Engineer: What surface does this antibody Fv cover on its target, 5-hydroxyisourate hydrolase from Mergibacter septicus?

The target sequence is: MPHLSTHILDLNLGKPAVNVKVELYQQQHDQGWLQLDQQLTNGEGRINRFNLSVPASLKSTLTHCYKLRFYSGEYYSPQFSFYPYIDILFQLDPTQSDYHIPLTLSPFGYSTYRGC

The starting Fv is: VH: DVQLQESGPSLVKPSQTLSLTCSVTGDSDDIIAISWIRKFPGNRLEYMGFVYDGDMHYYNPSLKSRISITRDTSKNQYYLDLNSVTTEDTATYYCANLAFDYWGQGTLVTVSA VL: DIVLTQSPATLSVTPGNSVSLSCRASQSVGGYLHWYQQKSHESPRLLIKYSEYTASGIPSRFSGSGSGTDFTLSINSVETEDFGMYFCQQTVGPTYTFGGGTKLEIK

The two are predicted to dock like this:
Amino acid sequence: MPHLSTHILDLNLGKPAVNVKVELYQQQHDQGWLQLDQQLTNGEGRINRFNLSVPASLKSTLTHCYKLRFYSGEYYSPQFSFYPYIDILFQLDPTQSDYHIPLTLSPFGYSTYRGC
Amino acid sequence: DVQLQESGPSLVKPSQTLSLTCSVTGDSDDIIAISWIRKFPGNRLEYMGFVYDGDMHYYNPSLKSRISITRDTSKNQYYLDLNSVTTEDTATYYCANLAFDYWGQGTLVTVSA
Amino acid sequence: DIVLTQSPATLSVTPGNSVSLSCRASQSVGGYLHWYQQKSHESPRLLIKYSEYTASGIPSRFSGSGSGTDFTLSINSVETEDFGMYFCQQTVGPTYTFGGGTKLEIK
């Protein structure tokens, strides 16, 4: 079972982005999305491990495509920011054990990449 | 208090790599990431990028693959490498924290044959 | 990139008078605009963050205003220590940009 984590940096504050809601979804063969997990980033701006568990009866309906939804708009509120939320789609290779998806966050922009 | 100090060569030849160090001293609990900024002759300031964690960084697209910003947490030092420099890279180089309320004194680097 | 245009390029003032410095953005930056002072032979110093909030330790004669594309730094009753360069910066990110600066000099 792969280990999936994230880390969010608030560039304007120069600090980790704390209490950011992040949802994890897995794509279904019919193009729908099954929500697997929802967490808030901790005091270090991290979610150290998402729950990727699904009922065995649903596994055959799912693909290897996943989505993280970062609620950046709520995080910035009441200050204006450009993105109400940020969706990052990615594919997991079932032969790999660790995935880290960091996010650098600014009001009108963001950067992400596959971390080590 | 917190102090940031840039160090490195003041003269670099064209086509070489410019390498600078930012040393963070004092009560540095607030310093979790370092940005590099440069000021060209004529007072134009350019944001170069930052490093936070070993994996988390940002580079100004204008510098593309020429720039690398890294850190050594055991030494509380941050590094700027700028490859393939030209005379247009002559500037005063500053390090600062991400909130920009702590700056180094700056170091002038001249790129000249 | 978002271009910040500062005007005037040079502002001459007699100490005791008040001045306003302008920063105009090529597109809206909301309230994510900051002001810095840089005196000769010194590093930049943060004056105003988020358009209107005075940074720690900055005298109350400095104030900022504006939103969107038009921003103003005001210095009430300029003192001799205030002469130098002033820069605006946008942080709507991730690539931050600075204005070209306004030089404040004694008249």

Analyst: It covers several strands and their adjoining loops, where leucines, prolines and aromatic rings mix with polar side chains and exposed backbone. The structures are model-generated, and every effect on binding is predicted from them rather than measured. HC and LC mark the binder's heavy and light chains, each numbered sequentially.

Engineer: What does the first trial, HC Y52->F with HC D55->G, do in CDR-H2?

Analyst: The pair is expected to hurt. In the parent sequence, HC Y52 hydrogen-bonds to target H7 and lies against H7 and L9, while HC D55 rests on target Y113 and bonds to it through backbone. The variant has no reliable placement, so neither substitution can be singled out.

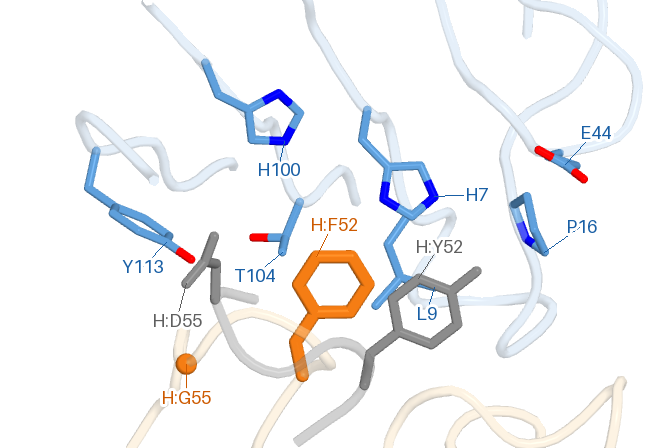
HC Y52->F and HC D55->G, with old side chains gray, new ones orange, and target residues including H7, L9 and Y113 blue. Throughout, dashed lines are the polar contacts of just the one model drawn; the discussion ignores those that don't recur across predictions.

Engineer: And HC D55->L alone?

Analyst: It is less likely to bind, by the model. Leucine puts a hydrocarbon in place of the carboxylate beside target Y113. That may mean the position prefers polarity, but the new pose is too uncertain to show why.

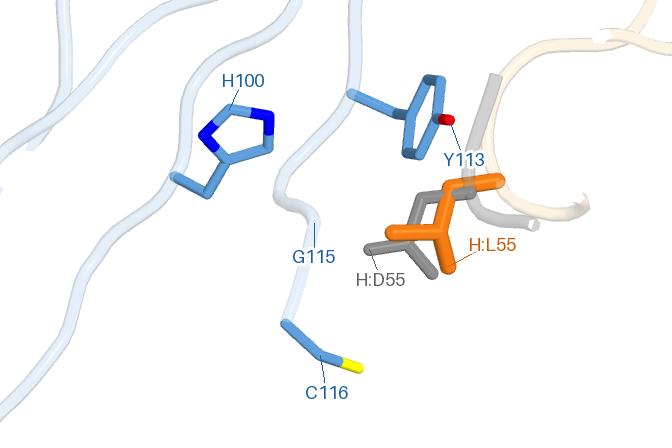
HC D55->L beside target H100, Y113, G115 and C116.

Engineer: What about LC P94->Q in CDR-L3?

Analyst: This is expected to be a stronger binder, and it becomes the parent sequence. Proline simply leans on target G109. Glutamine keeps that contact, adds target Y110, and hydrogen-bonds to target T104, S106 and S111, including the S111 backbone. Neighboring LC G93 also gains a backbone bond to target S106. An amide can both donate and accept hydrogen bonds, which probably suits this cluster of hydroxyls.

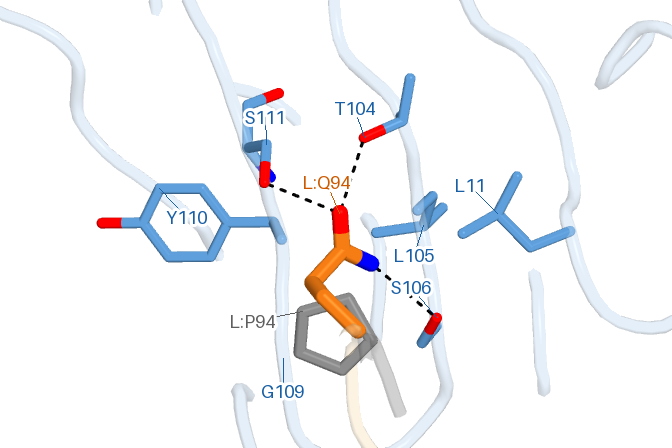
LC P94->Q with target T104, S106, G109, Y110 and S111.

Engineer: How does HC D55->E fare?

Analyst: It is expected to help and is carried forward. Glutamate retains the backbone bond to target Y113, reaches target G115 and bonds to the backbone of target C116. The longer reach with the same charge may be the advantage. Nearby, HC Y52 gains target P16 but loses its bond to H7, HC M56 loses its backbone bond to target Y113, and HC L98 leaves target L9.

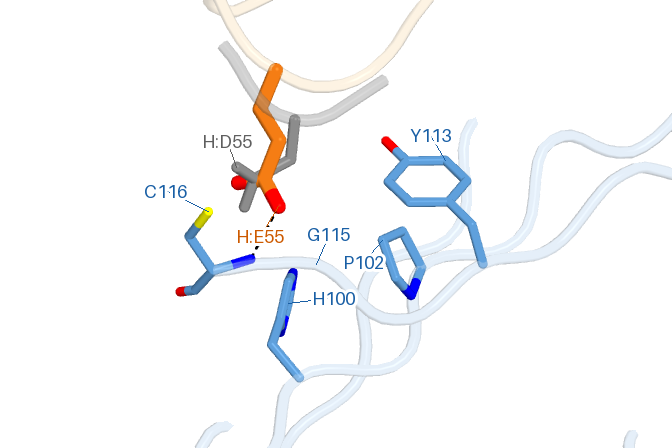
HC D55->E near target Y113, G115 and C116.

Engineer: What happens with LC Y96->R?

Analyst: The model makes binding less likely, so tyrosine stays. Both residues hydrogen-bond to the backbone of target L11. Elsewhere, LC G93 loses its bond to target S106 and HC Y52 leaves target P16, while HC F50, M56 and L98 regain contacts. These mixed shifts do not clearly explain the result.

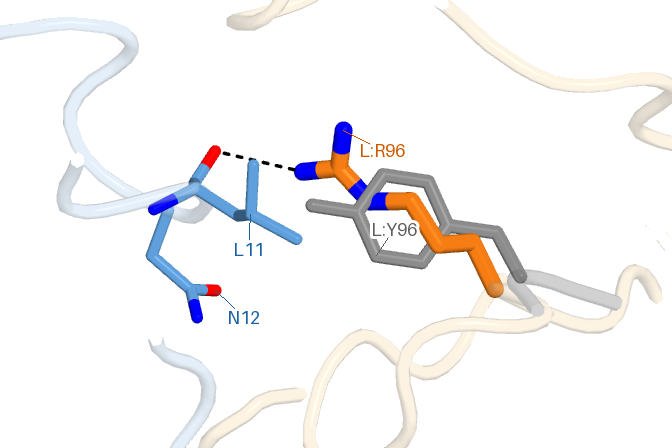
LC Y96->R beside target L11 and N12.

Engineer: And HC E55->Y?

Analyst: That is expected to be a much weaker binder. Tyrosine keeps the backbone bond to target Y113 and lies against it, but gives up glutamate's contacts with target G115 and C116. Together with the leucine trial, this suggests that an acid serves better here than hydrophobic bulk.

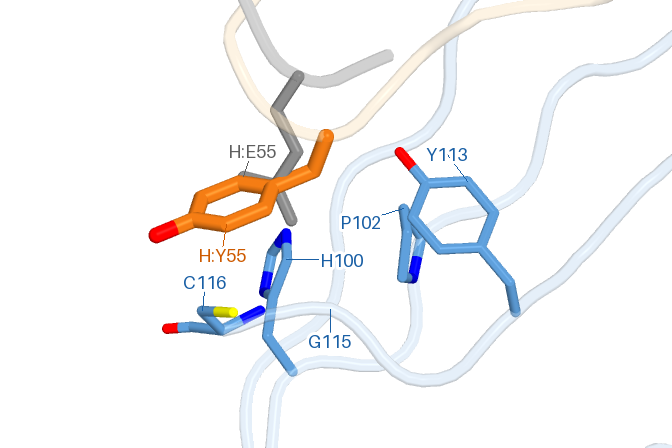
HC E55->Y with target Y113, G115 and C116.

Engineer: What comes of HC D53->L with LC S28->R?

Analyst: Together they are expected to hurt badly. In the parent sequence, HC D53 forms a salt bridge with target R46, whereas LC S28 only grazes target F108. Removing the charge pair is a plausible cause, but the variant cannot be placed with confidence and neither substitution is tested alone.

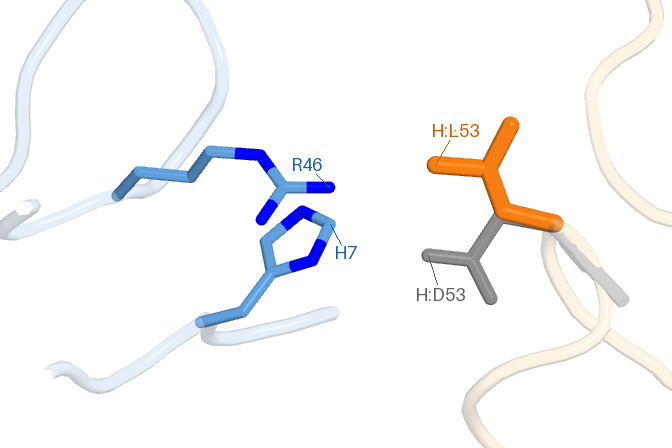
HC D53->L near target H7 and R46.

Engineer: How about HC A99->P in CDR-H3?

Analyst: By the model it is more likely to bind, and proline joins the parent sequence. Alanine only brushes target N12 and L13, while proline settles against L13, although HC L98 loses contact with target L11 and G14. The ring may help by offering nonpolar surface to the leucine or by restraining the loop.

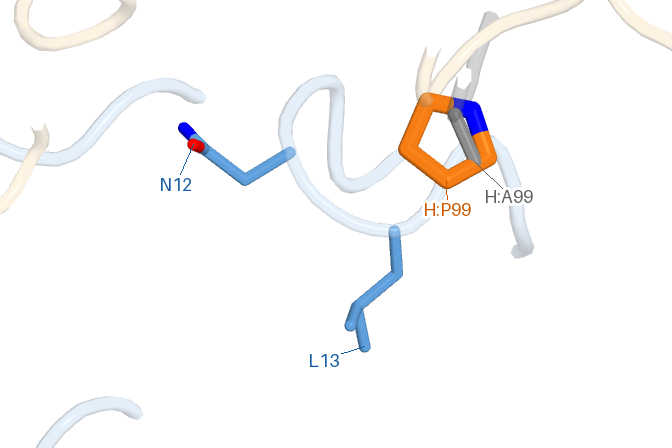
HC A99->P beside target N12 and L13.

Engineer: Suppose HC P99->N comes with LC T91->S, V92->A and Q94->I?

Analyst: A weaker binder is expected, and the set is dropped. HC N99 loses the close fit against target L13. LC I94 touches target L11, T104 and G109 through S111, but cannot make glutamine's hydrogen bonds. LC S91 and A92 preserve the contacts with target N12 and F108, respectively. The losses at HC 99 and LC 94 seem the likelier causes, despite contacts gained by HC L98 and LC Y32.

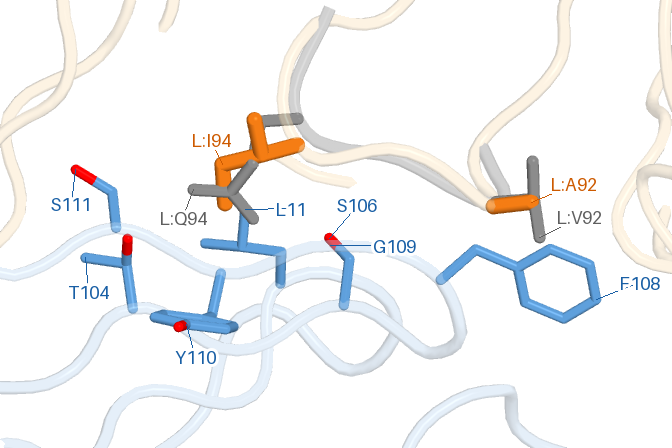
LC Q94->I and V92->A with target T104, S106, F108 and S111.

Engineer: What does LC Y32->L do in CDR-L1?

Analyst: It makes binding far less likely, by the model. Tyrosine lies against target N12 and P107 and hydrogen-bonds to the backbone of target F80. Leucine has neither the ring nor the hydroxyl, which probably matters, though no dependable pose emerges to confirm it.

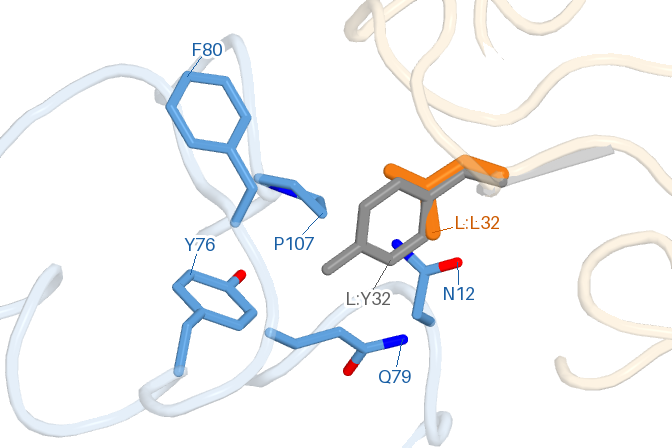
LC Y32->L, laid onto the earlier design's pose, with target N12, F80 and P107.

Engineer: And HC Y58->L together with LC T91->S?

Analyst: The combination is expected to help, and both are kept. HC 58 stays peripheral, with tyrosine skimming target S111 and leucine skimming target L11, T104 and S111. At LC 91, serine drops a methyl group but keeps the hydroxyl and the same hydrogen bonds to target N12. The contacts leave the gain unexplained.

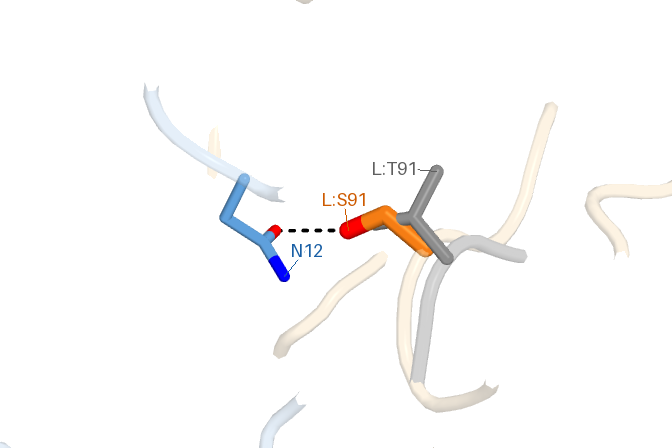
LC T91->S beside target N12.

Engineer: What about LC S28->N with LC Y32->V?

Analyst: This variant is expected to bind more weakly than the parent sequence. LC 28 stays at the fringe of target F108 either way. LC V32 loses the bond to the target F80 backbone and makes only glancing contact with target N12, Q79 and P107. As with leucine, a shorter aliphatic side chain seems unable to stand in for tyrosine.

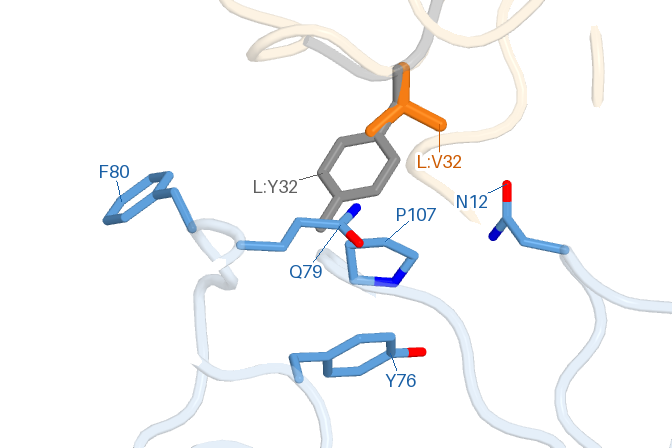
LC Y32->V with target N12, Q79, F80 and P107.

Engineer: How do LC V29->I, V92->A, Q94->L and Y96->F do together?

Analyst: Predicted binding is about unchanged, so the parent sequence stands. LC I29 and A92 meet target F108 much as before. LC L94 gives up the hydrogen bonds but rests along target G109 through S111, and LC F96 trades a bond to the target L11 backbone for nonpolar contact. HC F50, HC L58 and LC Y32 gain contacts with target T104, S111 and F108, respectively. Added packing may offset the lost bonds, so glutamine is not indispensable in every setting.

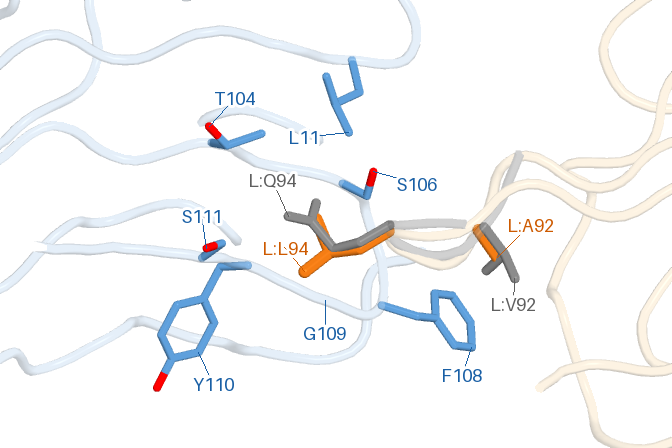
LC Q94->L and V92->A near target F108, G109, Y110 and S111.

Engineer: What of HC I32->L with LC V92->A, G93->Y and Y96->R?

Analyst: This set is expected to give a stronger binder and becomes the parent sequence. LC Y93 exchanges glycine's backbone bond to target S106 for contact with target F108, which LC Y32 now also reaches. LC A92 keeps its hold on that phenylalanine, LC R96 still bonds to the target L11 backbone, and HC 32 has no consistent contact before or after. Aromatic packing around target F108 is a plausible explanation, but no substitution is isolated. Since LC Y96->R is expected to hurt alone in an earlier parent sequence, it may merely be tolerated here.

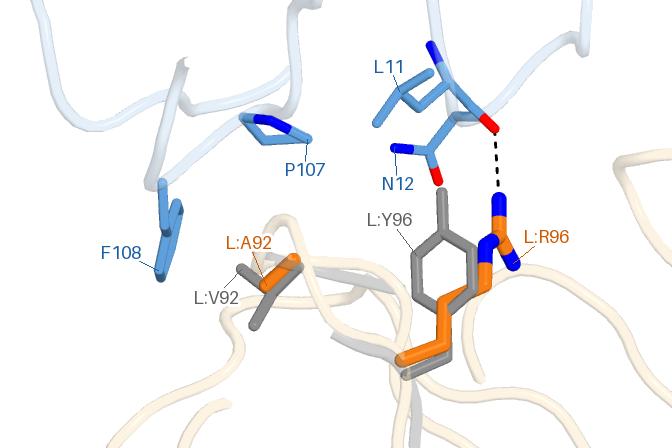
LC V92->A and Y96->R with target L11, N12, P107 and F108.

Engineer: And HC Y52->L?

Analyst: It is expected to hurt greatly and is not kept. Tyrosine spans target H7, L9 and P16, while leucine reaches only L9. LC S91 also loses its backbone bond to target N12, although LC Y32 and Y50 gain contacts there. The broad ring apparently covers this patch better than a branched side chain.

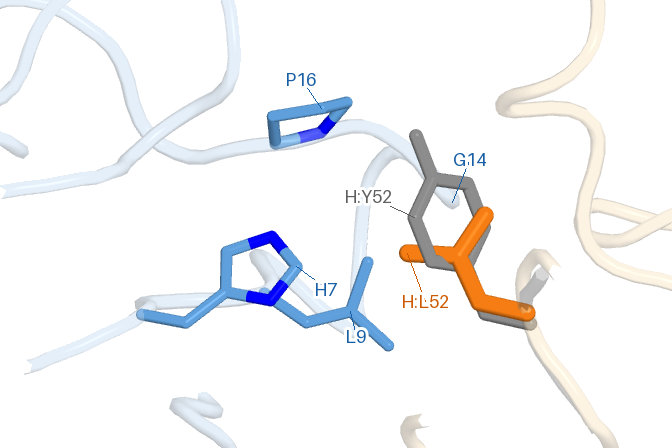
HC Y52->L beside target H7, L9, G14 and P16.

Engineer: Which design comes out best overall?

Analyst: The one carrying HC I32->L, D55->E, Y58->L and A99->P, with LC T91->S, V92->A, G93->Y, P94->Q and Y96->R. By the model it is far more likely to bind than the starting Fv, and its interface is predicted with confidence.

Its sequence is: VH: DVQLQESGPSLVKPSQTLSLTCSVTGDSDDILAISWIRKFPGNRLEYMGFVYDGEMHLYNPSLKSRISITRDTSKNQYYLDLNSVTTEDTATYYCANLPFDYWGQGTLVTVSA VL: DIVLTQSPATLSVTPGNSVSLSCRASQSVGGYLHWYQQKSHESPRLLIKYSEYTASGIPSRFSGSGSGTDFTLSINSVETEDFGMYFCQQSAYQTRTFGGGTKLEIK

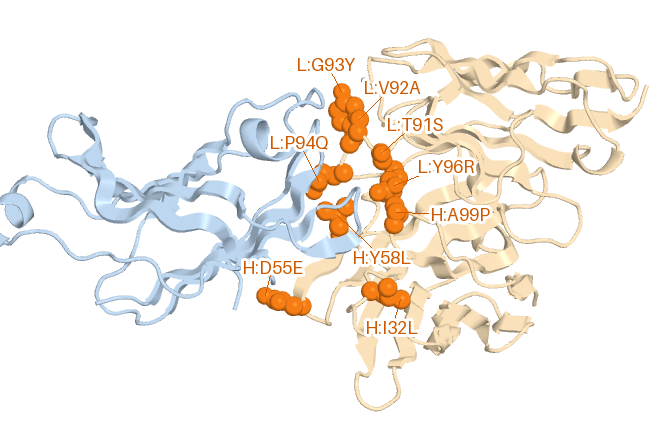
The whole final complex, with the target pale blue, the binder pale orange, and side chains that differ from the start as orange spheres.

Engineer: What does this target want from a binder?

Analyst: In the heavy chain, the predictions favor an aromatic ring at HC 52 over target H7, L9 and P16, with HC F50 and M56 covering the neighboring nonpolar surface. They favor glutamate at HC 55, which in the final model hydrogen-bonds to target H7 and H100 and forms a salt bridge with target R46. Proline is preferred to alanine at HC 99.

In the light chain, they favor tyrosine at LC 32 for target F80 and P107, and glutamine at LC 94 for the hydroxyls of target T104, S106 and S111. A small hydroxyl side chain at LC 91 meets target N12, and either valine or alanine at LC 92 pairs backbones with target F108. A ring at LC 93 may add to that contact.

The predictions argue against aliphatic replacements for HC Y52 or LC Y32, and against leucine or tyrosine at HC 55. They also suggest caution about removing the acid at HC 53 or introducing arginine at LC 96 by itself.